# Substitutions in a minibinder against a Gemella HotDog protein

The starting design is a 64-residue minibinder that lays a strand and a helix against a HotDog ACOT-type domain-containing protein from Gemella. Every effect on binding described here, like every structure, comes from prediction rather than laboratory measurement.

Target sequence, possibly one domain of the protein: MQEVMNYKDTRIENFHTIYPNHMNRHDTLFGGQTLYWLDDVQGLVIRRYTHLPFFTASIDTYQFLDVVHRHEALIINSYISRVGTRSVEIFAELSAFNHETRHTRLVGICFSTFAINRDTVLEKPLPKVEYTDEISKFVSSSYADRQSGKLSARQFCKEYLKYYNK

Starting design: MKRYVLVVQIKNPDGTVVYQNRLTFPESEAEEALEFALEIAEDYKEYYGFDDDYTITVTVFEED

Co-folded model of the target and the binder:
């Protein structure tokens, strides 16, 4: 009875070229702009996953790993990383692409929780999500250790970079 | 089941990609994926004020 989706069918990958109106006074991408685009992408991930109305419950961790410069692009790759009873966790990888060198580097990592409104009737369980490659399996299976504190946000990023750089 | 990649790009007049959305989907969901991606690209173009000189391109190919 419970539906199963491939995590790739929840995934959104967005690319935004950075222009002067996105910059702070230090000539780097404004953190507020990054959070705006991140929230927008997460909404799209939810829309791919379900028609049910979800609301942001928390931004659980947000690691700013590097700055993004003028004439680079921000790439946000995001998908459902855990399914709860009335909630989901959404993972987002943020990368910077340099238009001149064509080099891409990790600049951020985010986990957020979205929940169904208390008043929404859930007539059947939320679809399960299956993870089919090493990196998505690492991200999804790390949930318990991230929640207990056995795997800190900094430690997660170090391990993630090993997959990212492959 | 065959899976596909859909890439939607908005380019400025000089050809620079200013926005991109990339999706993967199973063959059975191709029409829905296209509608979803194009709707988002048009919303983004309108919301951020890209004029008619900006172009939207769509590329679809089989995922290896």
């Amino acid at each position: 009875m419970q539906e199963v989706m491939n995590y790739k069918d929840t995934r959104i990958e967005n690319f935004h070229t950075i222009y002067p109106n996105h910059m702070n006074r230090h000539d780097t991408l404004f953190g507020g702009q990054t959070l705006y685009w991140l929230d927008d992408v997460q909404g799209l991930v939810i829309r791919r996953y379900t028609h049910l109305p979800f609301f942001t419950a928390s931004i659980d961790t947000y690691q700013f790993l590097d700055v993004v410069h003028r004439h680079e692009a921000l790439i946000i790759n995001s998908y459902i990383s855990r399914v709860g009873t009335r909630s989901v966790e959404i993972f987002a990888e943020l990368s910077a692409f340099n238009h001149e060198t064509r080099h891409t580097r990790l600049v951020g990592i985010c986990f957020s929780t979205f929940a169904i409104n208390r008043d929404t009737v859930l007539e059947k369980p939320l679809p399960k999500v299956e993870y089919t490659d090493e990196i998505s399996k690492f991200v999804s299976s790390s949930y318990a250790d991230r929640q207990s504190g056995k795997l800190s946000a900094r430690q997660f990023c170090k391990e993630y970079l090993k997959y990212y750089n492959k | 089941m065959k899976r596909y990649v859909l890439v939607v790009q908005i380019k400025n007049p000089d050809g620079t990609v200013v926005y991109q959305n990339r999706l993967t989907f199973p063959e059975s969901e191709a029409e829905e994926a296209l509608e979803f991606a194009l709707e988002i690209a048009e919303d983004y173009k309108e919301y951020y004020g890209f004029d008619d000189d900006y172009t939207i391109t769509v590329t679809v190919f089989e995922e290896d």

The binder's second strand pairs with a target strand, with binder V18, Q20 and R22 making backbone hydrogen bonds to target T17, F15 and E13. The binder's helix covers the neighboring helical surface, where its F36 packs against target I12, L44, R47 and R48. Substitutions always refer to the binder, and each design is built on the current lead and compared with it.

## The paired strand and the loop before it

L23I is likely an improvement in binding. Leucine and isoleucine both pack against target R48, so the contacts do not explain the gain. Isoleucine branches close to the backbone and generally favors strands, which may steady this segment. This design becomes the current lead.

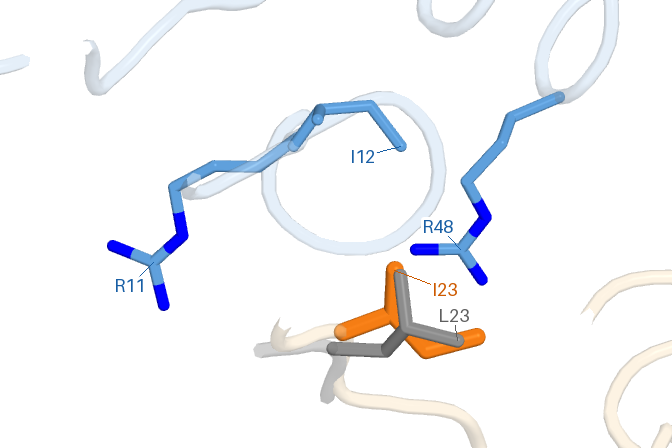
L23I near target R11, I12 and R48, with the old side chain in gray, the new one in orange and target residues in blue. These views use one predicted model apiece and draw its polar contacts as dashes; the text goes by what most predictions agree on, which may be fewer bonds.

With T16I, the predicted complex seems more loosely bound. In this loop, threonine grazes target T17 and Y19, while isoleucine grazes only Y19. Farther away, binder Y44 loses a hydrogen bond to target D40. The local change is too small to offer a clear cause, and the lead keeps T16.

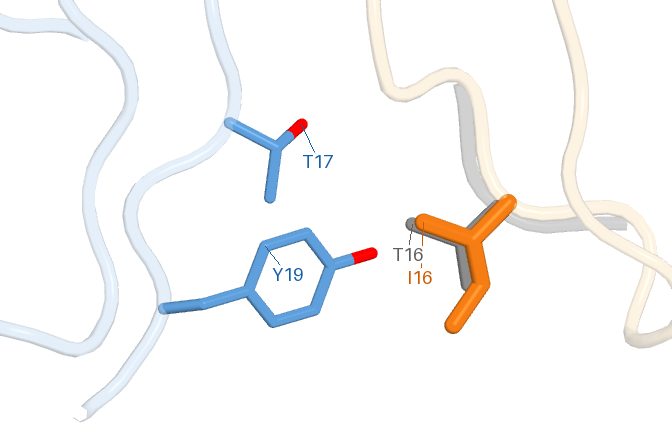
T16I near target T17 and Y19.

## The helix face and the end of the strand

Predicted affinity after F36K stands far below that of the current lead. The phenylalanine ring lies against target I12, L44, R47 and R48, but with lysine the binder cannot be placed reliably. Trading a broad nonpolar surface for a positive charge beside two arginines probably costs packing and adds repulsion. F36 stays.

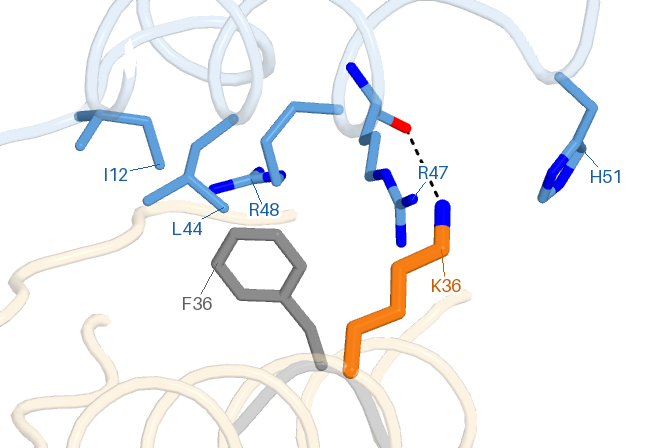
F36K with target I12, L44, R47, R48 and H51.

Against the current lead, the T24S and Y47K variant wins on predicted affinity. Serine keeps threonine's backbone hydrogen bond to target R48. Lysine still packs on target Y36, and exchanges tyrosine's hydrogen bond to target Q33 for a salt bridge with target D40, which loses its hydrogen bond to binder Y44. The charge pair is a plausible benefit, though neither substitution is tested alone. Both carry forward.

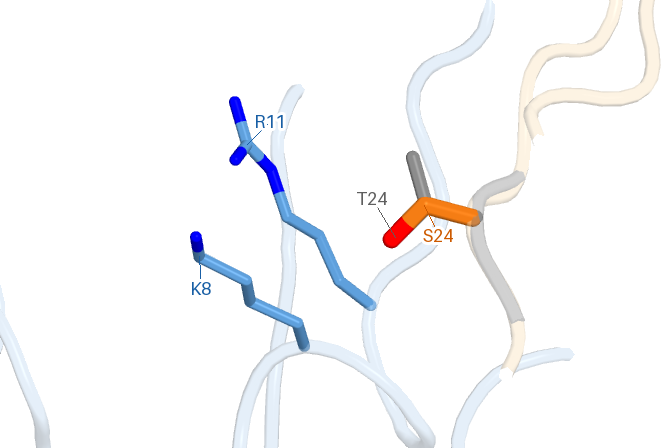
T24S near target K8 and R11.

## The middle of the strand pair

In summary, Q20E sends predicted binding sharply downward. Glutamate retains glutamine's backbone pairing and packing with target F15, and even adds a backbone hydrogen bond to target N14. These contacts do not account for the drop. A new negative charge near target E13 may be unfavorable, but that is an inference. Q20 stays.

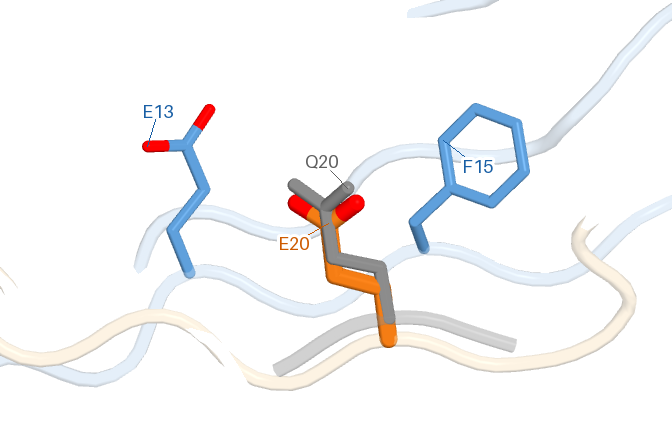
Q20E beside target E13 and F15.

Q20F with R22H is likely a major setback for binding. The original residues pair with and pack against target F15 and E13, respectively, whereas the variant has no dependable modelled position on the target. Rigid rings may fit poorly where flexible chains lie along the strand, though either substitution could be responsible. Neither is kept.

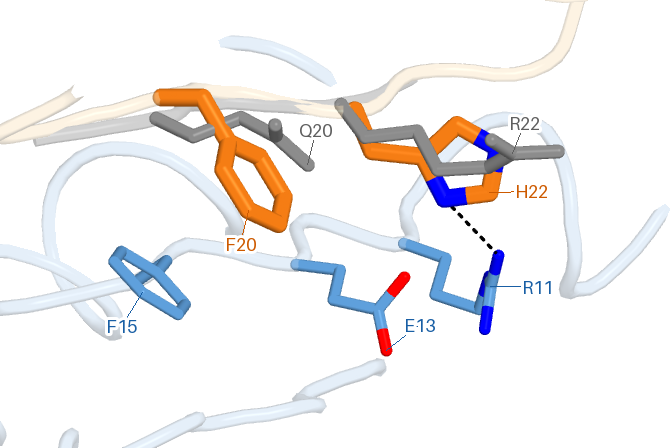
Q20F and R22H with target R11, E13 and F15.

## Around the target's arginines

With R22K and D43E, the predicted complex seems more tightly bound. Lysine preserves arginine's backbone pairing and packing with target E13. Binder D43 has no stable contact, but glutamate, one carbon longer, reaches target R47 to form a salt bridge. Binder Y44 also gains packing on target D40. The added reach may help, although the two effects cannot be separated. This is the new lead.

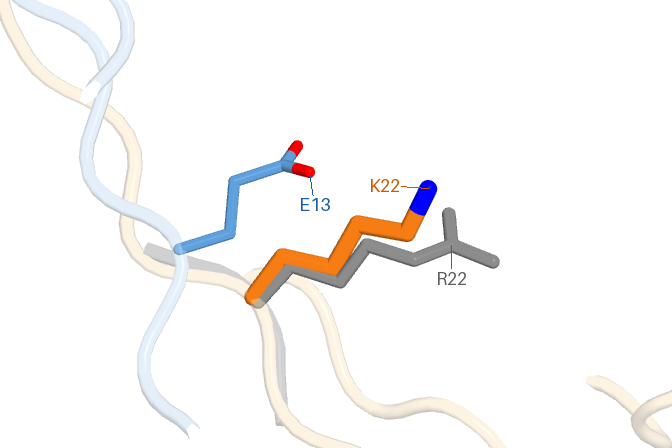
R22K beside target E13.

Computed affinity after A33Y stands below that of the current lead. Alanine makes no lasting contact, while tyrosine packs on target R48, and binder Q20 gains a backbone hydrogen bond to target N14. However, binder F36 loses its packing on target I12 and L44, and binder R3 its packing on target K8. In this setting, the added ring may disturb more than it contributes. The lead keeps A33.

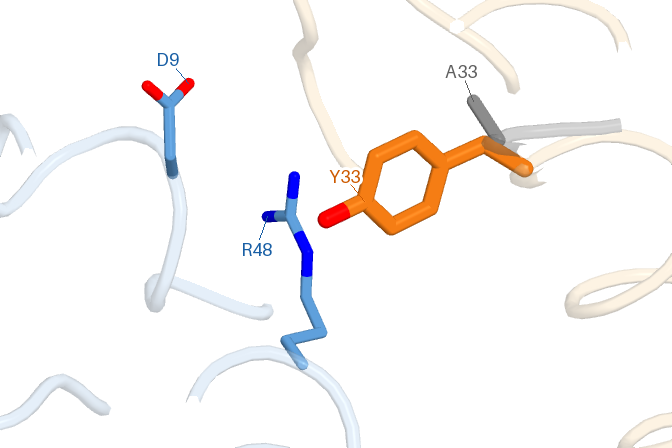
A33Y near target D9 and R48.

Against the current lead, the N21W and F36L variant loses on predicted affinity. Tryptophan gives up asparagine's hydrogen bond to target N14 and packs on target I12 and L44. Leucine no longer reaches those two residues and retains only target R48, while binder Y44 loses its packing on target D40. Covering the nonpolar patch from the strand apparently does not make up for these losses. Both substitutions are dropped.

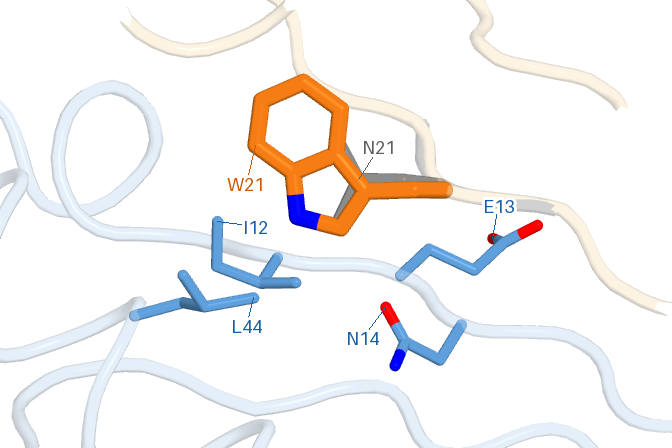
N21W with target I12, E13, N14 and L44.

## Side chains along the strand and helix

For F25E with K47E, the predicted direction of binding is steeply downward. Binder F25 only brushes target D9 and R48; glutamate forms a salt bridge with R48 but sits close to the negative D9. At binder position 47, a hydrogen bond to target Y36 replaces both the packing on that ring and the salt bridge to target D40.

Elsewhere, target I12 shifts its contact from binder F36 to I23, and binder Y44 leaves target D40 for H16, which loses binder Y48. Placing acids near two target aspartates is a plausible cause of the decline. The lead is unchanged.

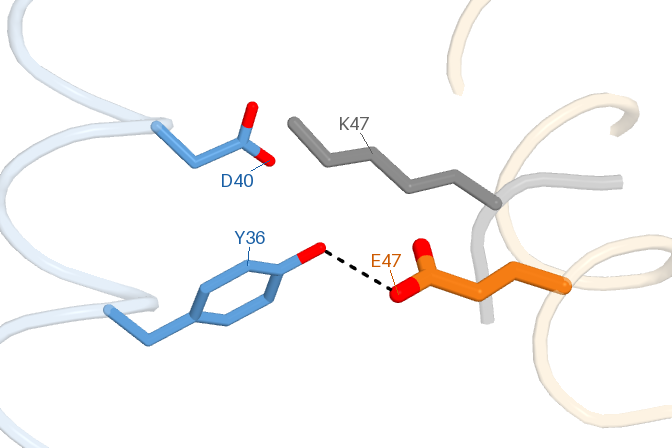
K47E near target Y36 and D40.

K22L with I23L is likely a large setback for binding. Position 22 still pairs with and packs on target E13, position 23 still packs on target R48, and binder Q20 gains a backbone hydrogen bond to target N14. The contacts therefore leave the loss unexplained. The design removes a positive charge beside target E13 and undoes the earlier favorable L23I, and either could matter. K22 and I23 stay.

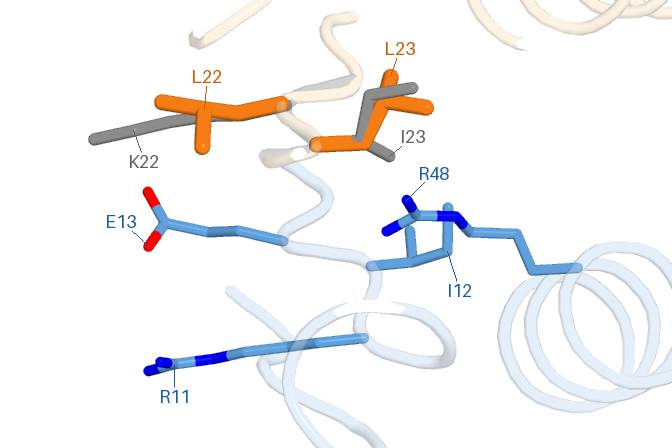
K22L and I23L with target R11, I12, E13 and R48.

With F36W and E43D, the modelled complex seems more loosely bound. Tryptophan packs on target I12, L44 and R48 as phenylalanine does, gaining no new partner. The shorter aspartate loses the salt bridge and scarcely reaches target R47. This fits a need for length at binder position 43, though the larger ring could also carry a cost. Neither is retained.

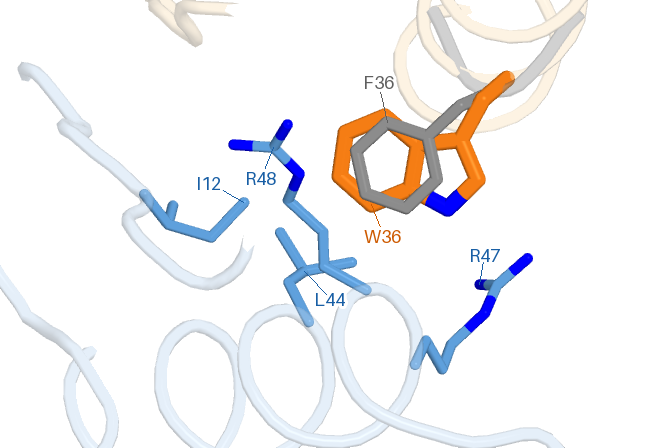
F36W against target I12, L44, R47 and R48.

## The rim and the strand–helix junction

Predicted affinity after T16I, A33Y and E62P stands above that of the current lead. As before, isoleucine only grazes target Y19, and tyrosine adds packing on target R48. Neither glutamate nor proline at binder position 62 makes a steady contact. Binder I23 takes over target I12 from F36, and target N14 gains a backbone hydrogen bond from binder Q20 while losing its contacts with binder Y19.

T16I and A33Y were each unfavorable alone, so their effects seem to depend on context. Proline might stiffen the binder's last strand, but E62P is never isolated and the contacts do not settle the cause. All three enter the lead.

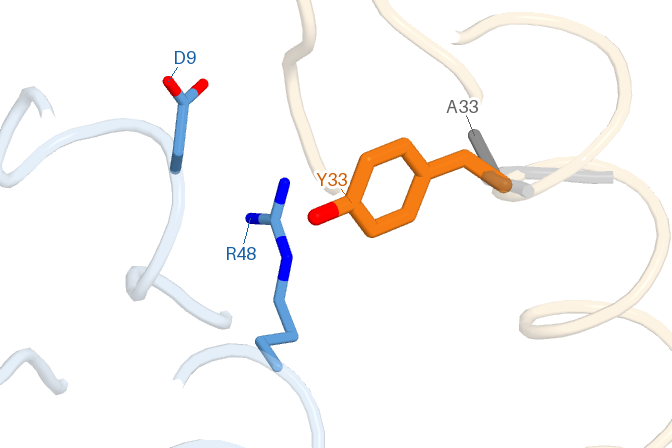
A33Y beside target D9 and R48.

Against the current lead, the Q20M, N21Q and Y44K variant loses heavily on predicted affinity. Methionine keeps the pairing and packing with target F15 but loses the backbone hydrogen bond to target N14. Glutamine at 21 also gives up a hydrogen bond to N14, packing on target I12 instead. Lysine replaces tyrosine's packing on target D40 with a salt bridge and packs on target L44.

Binder Y19, E39 and K47 gain contacts with target N14, R47 and D40, respectively. These additions apparently cannot offset the lost hydrogen bonds or aromatic ring, and the design is set aside.

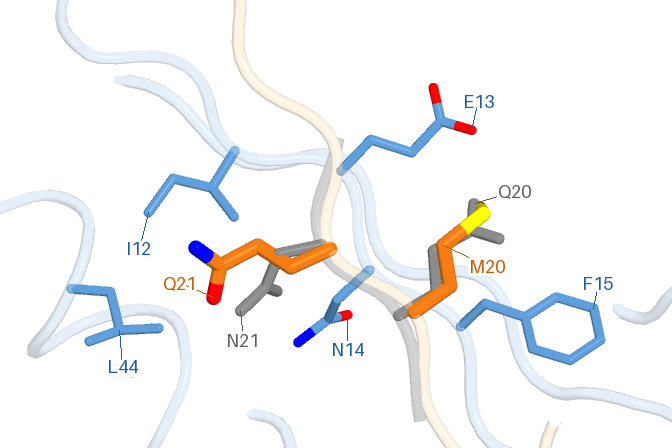
Q20M and N21Q with target I12, E13, N14, F15 and L44.

## The chain ends and the entry to the strand

Taken together, V17I and D64N move predicted binding in no clear direction. Isoleucine, like valine, packs on target F15 and makes a backbone hydrogen bond to target T17. The binder's last residue has no steady contact in either form. Binder E39 gains a salt bridge with target R47 without evident benefit, and the lead stands.

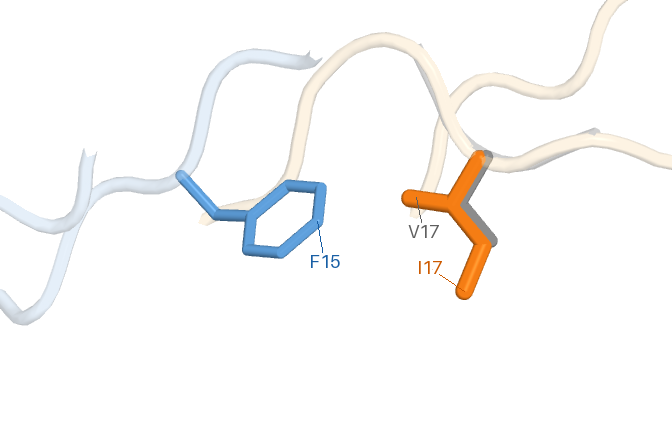
V17I beside target F15.

M1E is likely a wash for binding. Neither methionine nor glutamate holds a contact with the target, which probably explains why the added charge matters little. M1 stays.

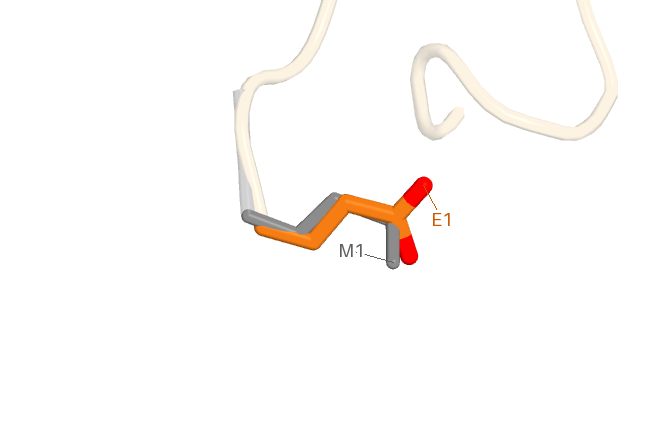
M1E, with no target residue close enough to be drawn.

With V17F and Y19A, the predicted complex seems far more loosely bound. Phenylalanine keeps the backbone hydrogen bond to target T17 but loses valine's packing on target F15. Alanine only skims target F15 and H16, whereas tyrosine packs on H16. Binder I23 loses target I12, and binder Y44 moves from target D40 to N14. New contacts from binder F36 to target L44 and binder E39 to target R47 do not appear to compensate for the thinner strand packing. Neither substitution is kept.

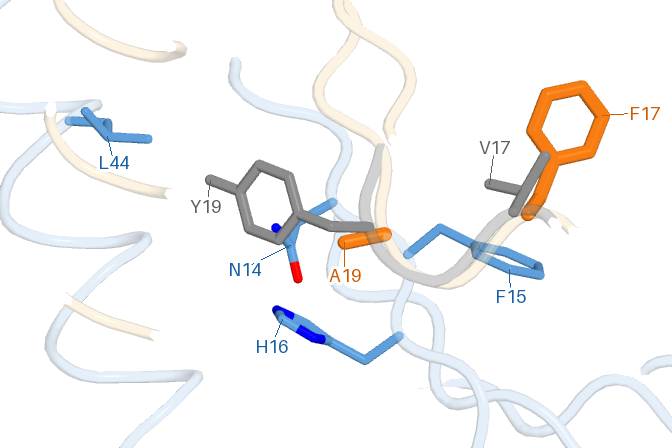
V17F and Y19A with target N14, F15, H16 and L44.

## What this target wants from a binder

The best design carries T16I, R22K, L23I, T24S, A33Y, D43E, Y47K and E62P. It is predicted to bind far better than the starting design, with a confidently modelled interface.

Final design: MKRYVLVVQIKNPDGIVVYQNKISFPESEAEEYLEFALEIAEEYKEKYGFDDDYTITVTVFPED

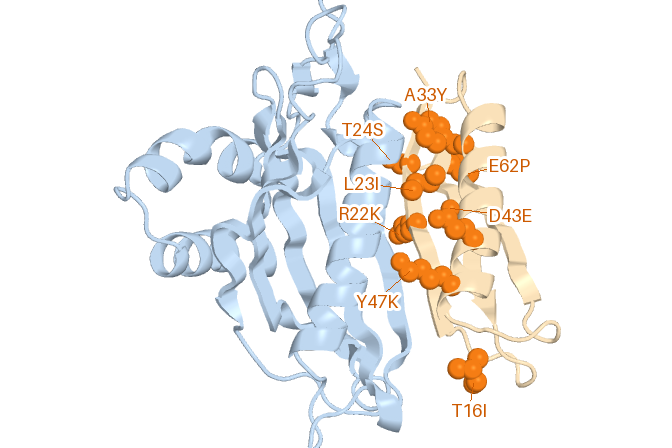
The whole final complex, with the target in pale blue, the binder in pale orange and side chains that differ from the start as orange spheres.

The predictions favor a binder strand paired with target E13, F15 and T17. Along this segment they favor valine or isoleucine at 17 against target F15, tyrosine at 19 against target H16, and neutral amides at 20 and 21 near target N14. A long positive side chain suits position 22 beside target E13, and isoleucine suits 23 against target I12 and R48.

On the binder's helix, they favor phenylalanine at 36 over the target's arginines, glutamate at 43 to reach target R47, and lysine at 47 to pair with target D40. Binder I40 covers target L44, binder Y44 packs on target D40, and binder Y48 lies against target H16, Y36 and W37. Binder Y33 adds packing on target R48, but is favored only alongside I16 and P62. At the edge, binder R3 and E63 form salt bridges with target D9 and K8.

The predictions most directly discourage lysine at binder position 36 and glutamate at 20. Combined substitutions also argue against acids at 25 and 47, and against losing the packing at 17 and 19. An extra contact is not enough in itself, as several designs gain one while predicted binding falls.